# Substitutions in a nanobody designed against GreA

The target was the transcription elongation factor GreA from the Parcubacteria group.

Target sequence: MSNNGKINHLENGDRIKMGDRAKVKLPDGIVREFKLVYTKQINPEEGLISDESPVGRALLGAMVGEKRKYRVGDRELELEVLEIFPREEKKKINMD

Starting nanobody, numbered sequentially along the chain: QVQLVESGGGLVQAGGSLRLSCAASGITSSILAMGWYRQAPGKERELVAGIDIRRGTTYYADSVKGRFTISRDNAKNTVYLQMNSLKPEDTAVYYCAAKLTWFDPPSYWGQGTQVTVSS

The predicted pose of the binder on its target:
Amino acid sequence: MSNNGKINHLENGDRIKMGDRAKVKLPDGIVREFKLVYTKQINPEEGLISDESPVGRALLGAMVGEKRKYRVGDRELELEVLEIFPREEKKKINMD
Amino acid sequence: QVQLVESGGGLVQAGGSLRLSCAASGITSSILAMGWYRQAPGKERELVAGIDIRRGTTYYADSVKGRFTISRDNAKNTVYLQMNSLKPEDTAVYYCAAKLTWFDPPSYWGQGTQVTVSS
């Protein structure tokens, strides 16, 4: 049932958190997956981004369908979250 | 610096095919993605197809899915757009573009090549 772990965590399951992957529509229309990672795993070219970067801050806590703004230099740009892939339960359980 | 040069445009009858090429030169190792955009008169430039250079993942506008194929020849730093089953609605100037970061708009653009599809 949707309340069993997922509904009470709808915000958690519906919102991007550390370790999740998200499919994102970029301002130029290209769609790509990104993963929020901790500092030592950062590799922006491979789509591994920090929650402390402008884009990472824009993704953290976002829901499917949300448009989030972020800054690059003096420009303000907008991305759209299309899909969220929660981190694998096996990896989540074993990380701690 | 990157320079992009498109070629392969022209006039073709509906149902026909064209293959566009985009040659990248200069400091091309920094390119993360390349793509094709098009602009018809009086309309905004729109994404047609894109390719993640490293993973090979491709992206297509809905209007061209199943008809257009983007590909890349890494040995020549060239990206191709195979356009099949062309329709008059595909008539536009086609631009090659290169992205140096995922989160910025494309950093480099070609001059464009005209594709005209007659009925």
């Amino acid at each position: 049932m949707s309340n069993n772990g997922k509904i009470n965590h709808l915000e958690n399951g519906d919102r991007i958190k550390m370790g999740d992957r998200a499919k994102v529509k970029l301002p130029d229309g290209i769609v790509r997956e990104f993963k929020l990672v901790y500092t030592k795993q950062i590799n922006p070219e491979e789509g591994l981004i920090s929650d402390e970067s402008p884009v990472g801050r824009a993704l953290l806590g976002a829901m499917v369908g949300e448009k989030r703004k972020y800054r690059v230099g003096d420009r303000e740009l907008e991305l759209e979250v299309l899909e969220i892939f929660p981190r694998e339960e096996k990896k989540k359980i074993n990380m701690d | 610096q990157v320079q992009l040069v498109e070629s392969g445009g022209g006039l073709v009858q509906a149902g026909g095919s064209l293959r566009l090429s985009c040659a990248a030169s200069g400091i091309t190792s920094s390119i993360l993605a390349m793509g094709w955009y098009r602009q018809a008169p009086g309309k905004e430039r729109e994404l047609v197809a894109g390719i993640d250079i490293r993973r090979g993942t491709t992206y297509y506008a809905d209007s061209v899915k199943g008809r257009f194929t983007i590909s890349r020849d890494n040995a020549k730093n060239t990206v191709y757009l195979q356009m099949n089953s062309l329709k008059p609605e595909d008539t536009a100037v086609y631009y090659c573009a290169a992205k140096l970061t995922w989160f910025d708009p494309p950093s480099y653009w070609g001059q464009g090549t005209q594709v005209t599809v007659s009925s």

All structures and outcomes were computed rather than measured, and real binding may differ.

1. The first round made D104E in CDR3 of the binder, where Asp104 only grazed target Asp28, Val72 and Leu77. Here the substitution raised predicted binding, and the variant became the running best. Glu104 settled against target Val72, while binder Tyr59 lost contact with target Ile30. The longer side chain may have reached Val72 more easily, although these small shifts did not clearly explain the gain.

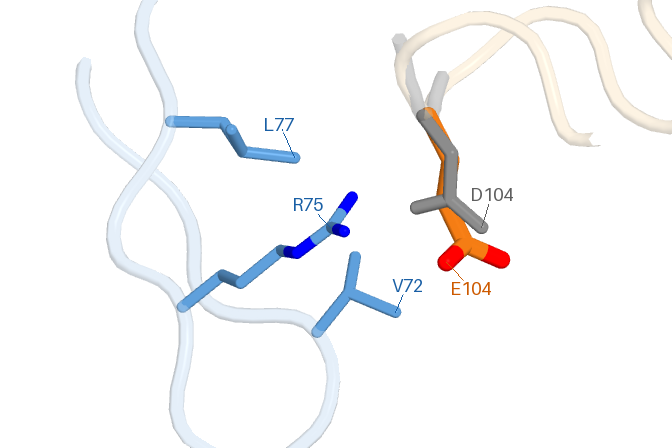
D104E, with the old side chain in gray, the new one in orange, and target Val72, Arg75 and Leu77 in blue. In every panel, a dashed line is a polar contact in that particular model; only those that persist from model to model count as bonds in the text.

2. W102Y replaced a CDR3 tryptophan that lay against target Leu26, Arg32, Phe34 and Glu45 and hydrogen-bonded to the Glu45 backbone. The mutant was classified as strongly affinity-reducing in the prediction and was discarded. It could not be placed reliably on the target. Tyrosine is also aromatic, but its single ring probably could not reproduce both the breadth of the indole and the position of its hydrogen-bond donor.

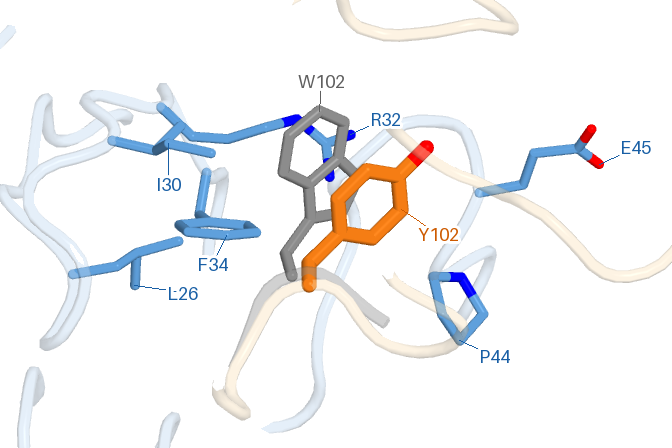
W102Y among target Leu26, Ile30, Arg32, Phe34, Pro44 and Glu45.

3. W102K put lysine in place of the same indole, which spanned target Leu26, Arg32, Phe34 and Glu45. The computed call was far worse, so binder Trp102 stayed. No dependable binding mode emerged. A flexible cation would plausibly cover the nonpolar Leu26 and Phe34 poorly and be repelled by Arg32.

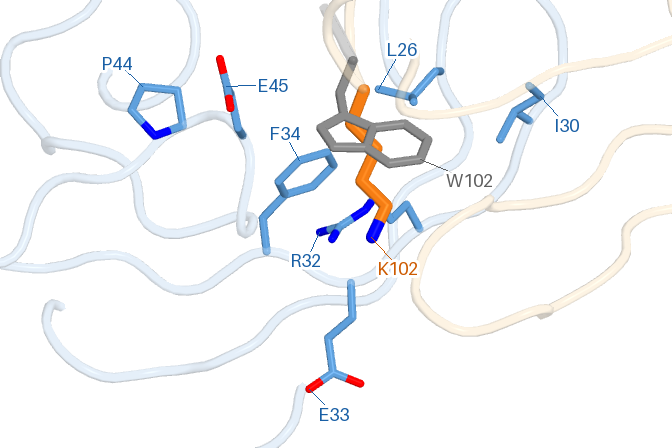
W102K overlaid on the earlier pose, near target Leu26, Arg32, Phe34 and Glu45.

4. L32W and R54Y changed binder Leu32 in CDR1, which rested on target Glu45, and Arg54 in CDR2, which formed salt bridges with target Glu45 and Glu46. Modeling suggested that the binder lost much of its affinity, and neither substitution was kept. Its position on the target became uncertain. Removing a positive charge beside the glutamates, or crowding them with a large ring, could each have been responsible.

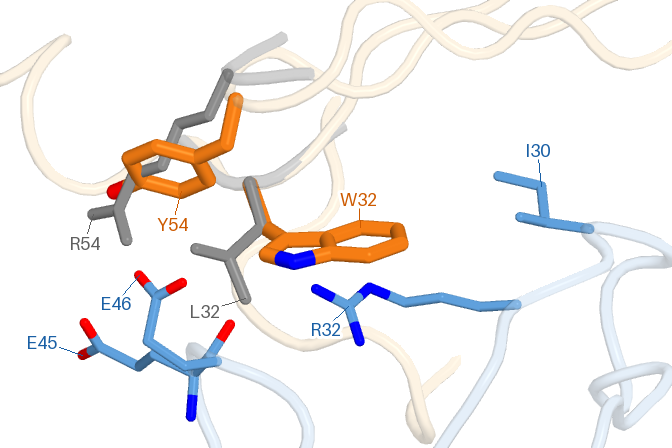
L32W and R54Y overlaid on the earlier pose, with target Ile30, Arg32, Glu45 and Glu46.

5. W102E was combined with P106K. Binder Trp102 had covered the target patch around Arg32 and Phe34, and Pro106, also in CDR3, had touched target Asp28. The pair left the modeled hold far looser than that of the running best and was dropped. With no trustworthy complex, there was no evidence that Lys106 paired with Asp28, and this round could not apportion the loss.

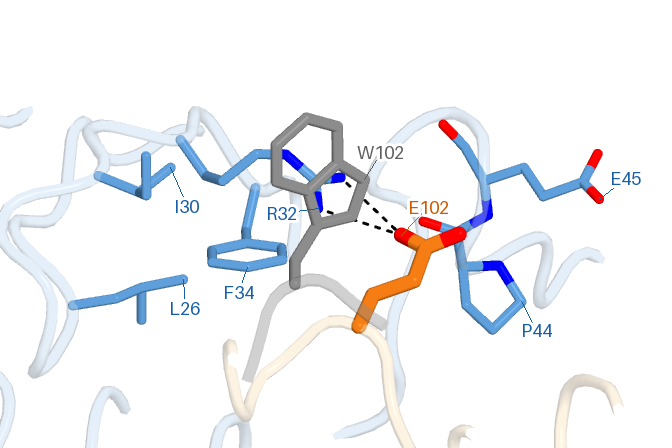
W102E with target Leu26, Arg32, Phe34 and Glu45.

6. F103G removed a CDR3 ring that nestled among target Leu26, Phe34, Ile49, Val55 and Tyr70, from a residue whose backbone hydrogen-bonded to Tyr70. The variant was expected to bind far less tightly than the running best and was rejected. Its bound arrangement was unresolved. Glycine presumably left this hydrophobic pocket empty and may also have made the loop more mobile.

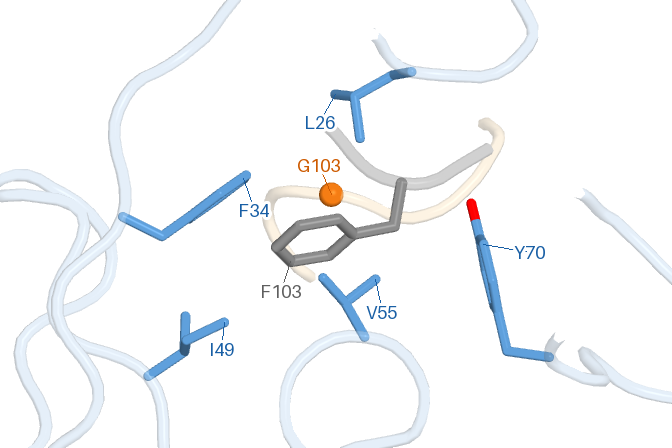
F103G with target Leu26, Phe34, Ile49, Val55 and Tyr70.

7. P105L exchanged a CDR3 proline that leaned on target Leu77. Here the change strengthened predicted binding and was carried forward. Leu105 lay against target Pro27 and Asp28. Its longer nonpolar side chain probably fitted this target loop better, and release from the backbone constraint of proline may have helped.

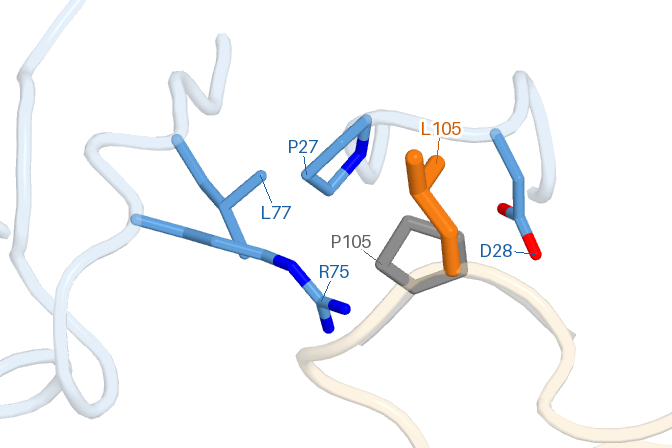
P105L beside target Pro27, Asp28, Arg75 and Leu77.

8. Y59H and F103M altered binder Tyr59 in CDR2, which lay over target Ile30 and Val31, and binder Phe103 in the hydrophobic pocket. The prediction classed this mutant as affinity-reducing, and it was set aside. His59 kept only Val31. Met103 retained target Ile49, Val55 and the backbone bond to Tyr70, but no longer packed against Leu26, Phe34 or Tyr70. Binder Tyr37 also lost a hydrogen bond to target Asp28. Thinner packing at either substituted site could explain the decline.

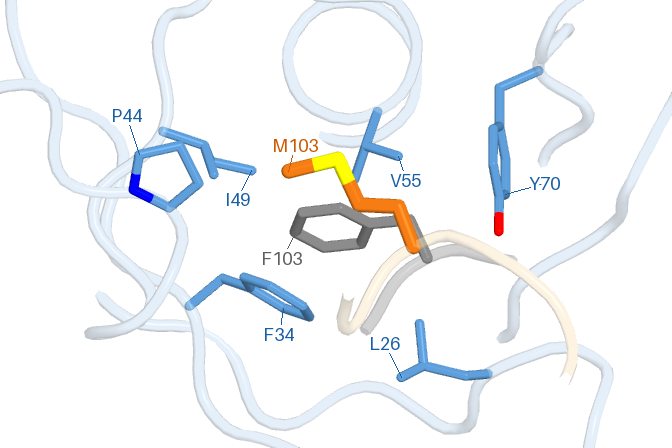
F103M among target Leu26, Phe34, Ile49, Val55 and Tyr70.

9. F103Q placed an amide where the binder's phenyl ring had filled the pocket lined by target Leu26, Phe34 and Ile49. The verdict on predicted binding was far worse, and Phe103 remained. Gln103 touched target Val55, Tyr70 and Val72 and kept the backbone bond to Tyr70, while the binder's neighboring Trp102 lost its packing and hydrogen bond with target Glu45. The backbone bond was apparently insufficient without nonpolar bulk in the pocket.

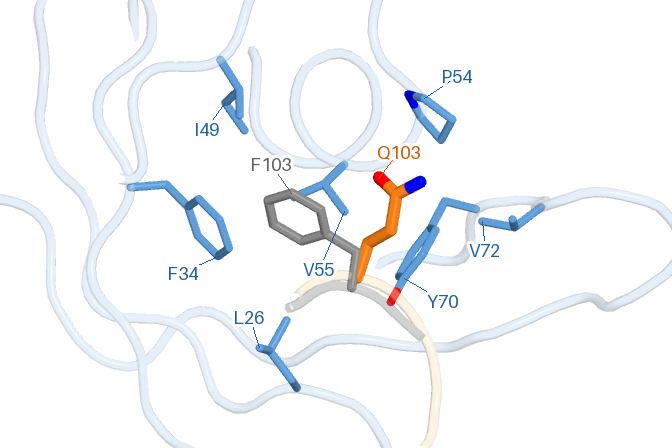
F103Q with target Leu26, Phe34, Ile49, Val55, Tyr70 and Val72.

10. W102H and F103M replaced the adjacent CDR3 aromatics, which shared target Leu26 and Phe34 and hydrogen-bonded to target Glu45 and Tyr70, respectively. Modeling indicated a large loss of affinity, so the running best stood. No credible docking was obtained. Since the Met103 variant of round 8 had still docked, the smaller, more polar His102 was the likelier cause, though it was not tested alone.

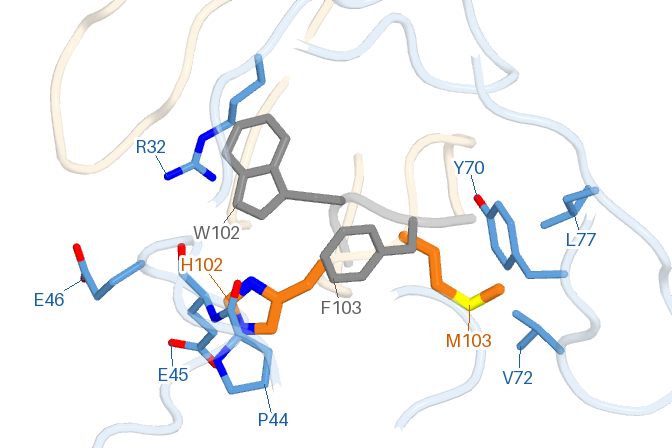
W102H and F103M overlaid on the earlier pose, with target Arg32, Glu45, Tyr70 and Val72.

11. E104Q and L105E moved a negative charge one step along CDR3, where Glu104 had contacted target Val72, and Leu105 target Pro27 and Asp28. They left the computed grip looser than that of the running best and were not retained. Gln104 touched target Val72 and Leu77, and Glu105 formed a salt bridge with target Arg75. The new ion pair seemingly did not repay the loss of the leucine packing, the charge at 104, or both.

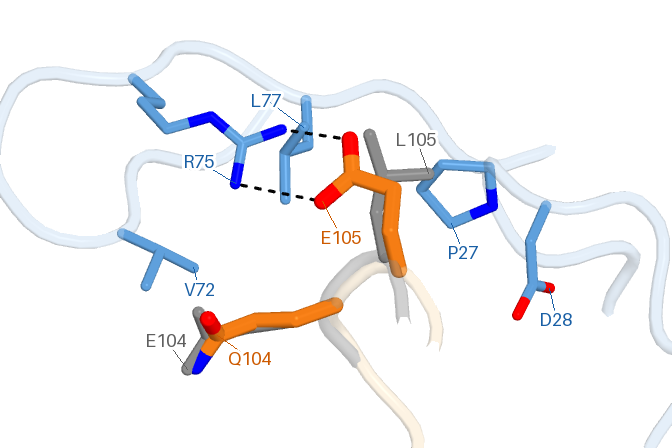
E104Q and L105E with target Pro27, Asp28, Val72, Arg75 and Leu77.

12. W102F and L105F put phenylalanine in place of binder Trp102, which bonded to the target Glu45 backbone, and binder Leu105, which rested on target Pro27 and Asp28. The variant was predicted to bind much less tightly than the running best and was abandoned. Its contacts could not be assigned. The loss may have arisen because phenylalanine lacks the size and NH group of an indole, but a poor fit at 105 could not be excluded.

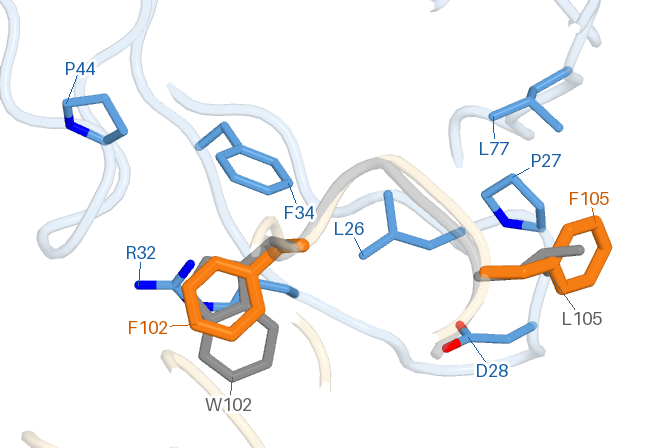
W102F and L105F near target Leu26, Pro27, Asp28, Arg32, Phe34 and Leu77.

13. W102E, now alone, replaced the indole lying on target Leu26, Arg32, Phe34 and Glu45. Here it sharply lowered predicted binding and was discarded. The binder found no convincing placement, so this substitution was damaging even without P106K. Any attraction to Arg32 probably could not replace the broad ring and its hydrogen bond.

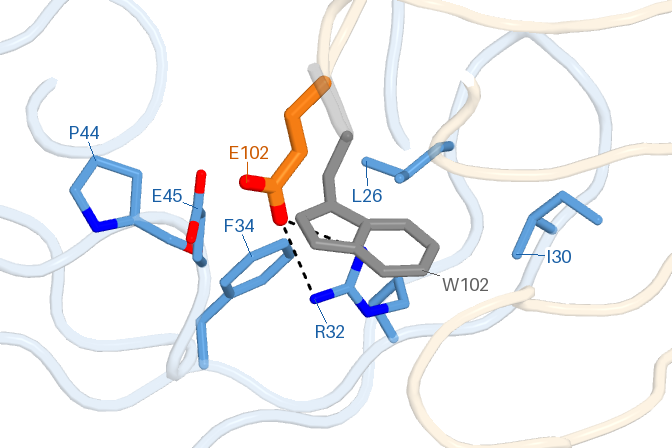
W102E among target Leu26, Ile30, Arg32, Phe34, Pro44 and Glu45.

14. Y59I and E104Y changed the binder residues resting on target Ile30 and Val31, and on target Val72, respectively. The mutant's computed classification was affinity-reducing, and it was not kept. Ile59 preserved its neighbors, Tyr104 spread across target Val72, Arg75 and Leu77, and the hydrogen bond from binder Tyr37 moved to the backbone of target Asp28. Wider contact thus brought no net benefit, perhaps because the acid near Arg75 or the ring at 59 mattered more.

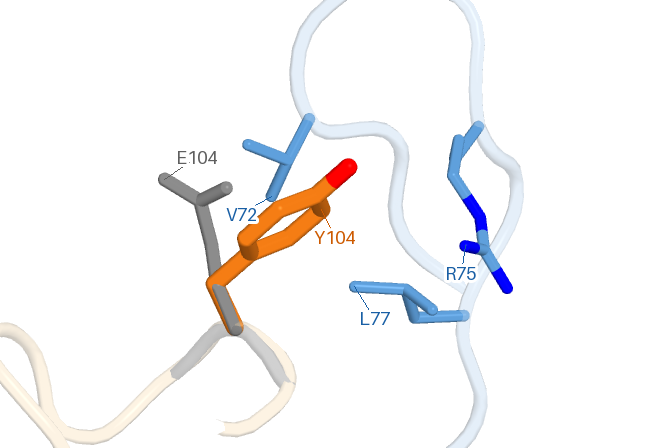
E104Y beside target Val72, Arg75 and Leu77.

15. Y59F removed the hydroxyl from the binder ring covering target Ile30 and Val31, while P106K replaced a proline that now only brushed target Asp28. Modeling pointed to a steep fall in affinity, and both were dropped. The complex was too uncertain to interpret. Both variants carrying P106K fared badly, suggesting that proline helped shape CDR3, but that substitution was never isolated.

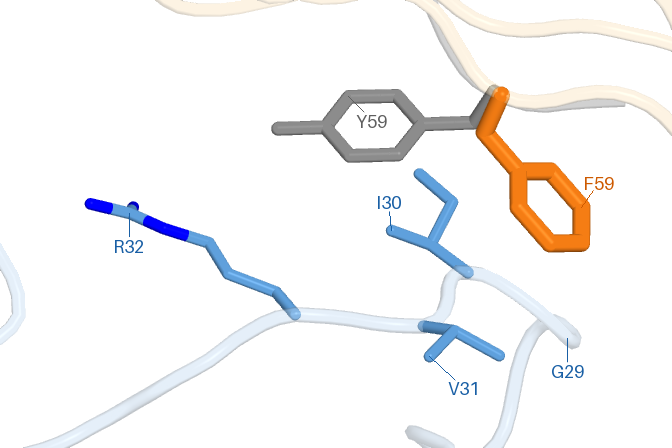
Y59F overlaid on the earlier pose, with target Gly29, Ile30, Val31 and Arg32.

16. R54K and E104D preserved the charges of binder Arg54, then salt-bridged to target Glu45, and binder Glu104, which contacted target Val72. Together they left the predicted hold tighter, giving a new running best. Lys54 kept the bridge, the restored Asp104 kept Val72 and paired with target Arg75, and binder Leu105 gained target Leu77. Given round 1, aspartate may have become more suitable once leucine occupied 105, although Lys54 could also account for the gain.

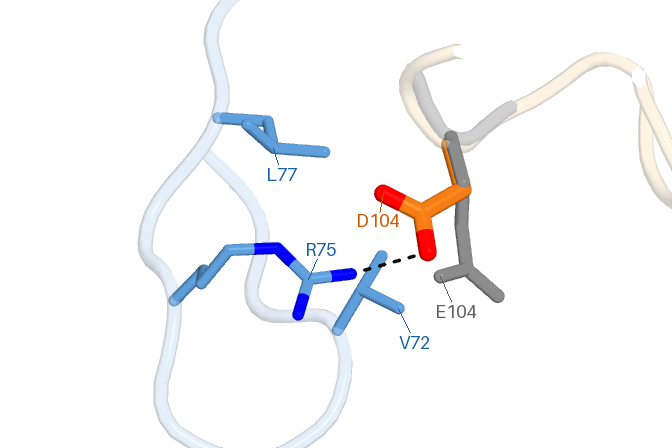
E104D with target Val72, Arg75 and Leu77.

17. A33L enlarged a CDR1 alanine that had no lasting target contact, and R55H replaced a CDR2 arginine that paired with target Glu46 but sat near the like-charged target Arg32. The variant was expected to bind more tightly than the running best and succeeded it. Leu33 skimmed target Ile30, and His55 hydrogen-bonded to Glu46. Binder Lys99 and Trp102 lost contact with Ile30, and Trp102 also with target Leu26. A largely neutral histidine may have eased repulsion, though its contribution was not separated from that of Leu33.

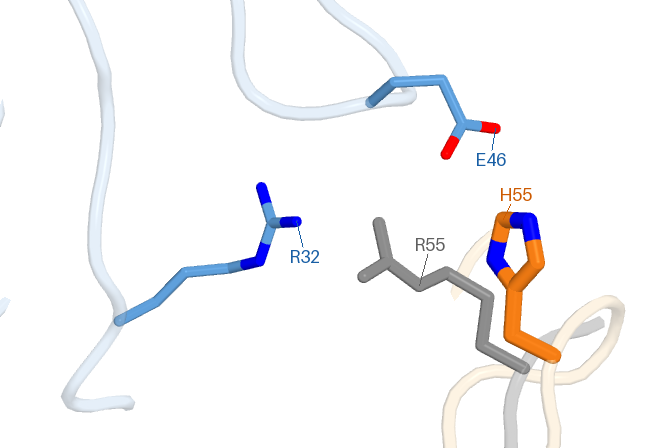
R55H with target Arg32 and Glu46.

18. D104G removed the binder side chain that touched target Val72 and bridged to target Arg75. The modeled call was worse, and Asp104 was retained. Gly104 made only glancing contact with target Asp28 and Leu77. Lost charge pairing, lost packing and a more flexible loop were all plausible causes.

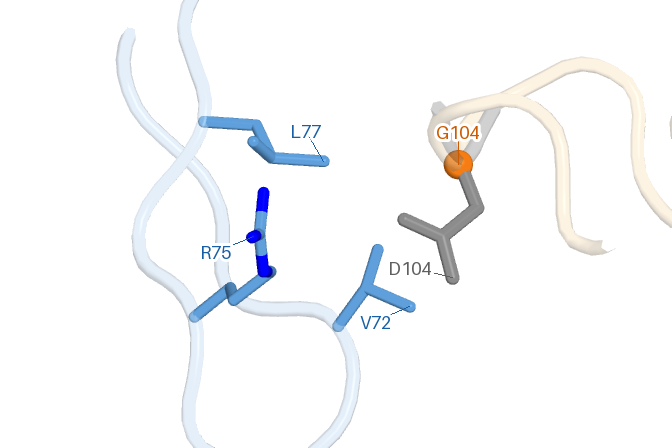
D104G near target Val72, Arg75 and Leu77.

The best design overall came from round 17 and was predicted to bind far better than the start. It carried A33L, R54K, R55H and P105L, with position 104 returned to aspartate.

Final sequence: QVQLVESGGGLVQAGGSLRLSCAASGITSSILLMGWYRQAPGKERELVAGIDIKHGTTYYADSVKGRFTISRDNAKNTVYLQMNSLKPEDTAVYYCAAKLTWFDLPSYWGQGTQVTVSS

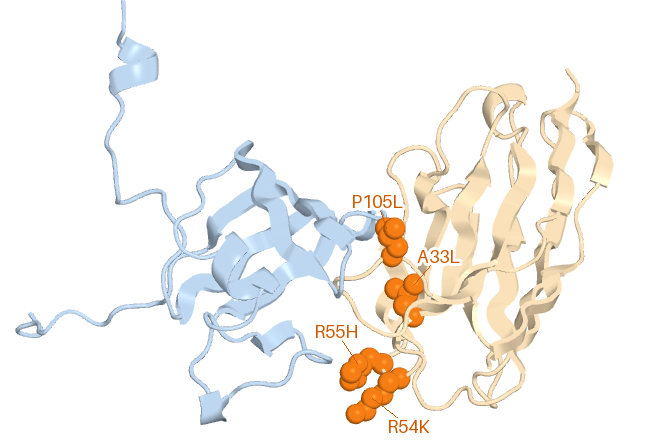
The final complex, with the target in pale blue, the binder in pale orange and the side chains that differ from the start as orange spheres.

The predictions favored an interface anchored by two CDR3 aromatics. Binder position 102 called for tryptophan, lying on target Arg32 and Phe34 and bonding to the Glu45 backbone, and position 103 for phenylalanine, among target Phe34, Ile49, Val55 and Tyr70. Beside them, the preferred residues were an acid at 104, near target Val72 and Arg75, and leucine at 105, against target Pro27, Asp28 and Leu77.

Around this core, the favored design met target Glu45 and Glu46 with a cation at 54 and a hydrogen-bonding histidine at 55. Binder Tyr37, Lys99 and Pro106 surrounded target Asp28, and binder Leu47 and Tyr59 covered target Ile30. The predictions argued most strongly against smaller, polar or charged replacements for the two aromatic anchors, and also against glycine at 104. On the weaker evidence of paired substitutions, they discouraged removing the charge at 54 or replacing Tyr59 or Pro106.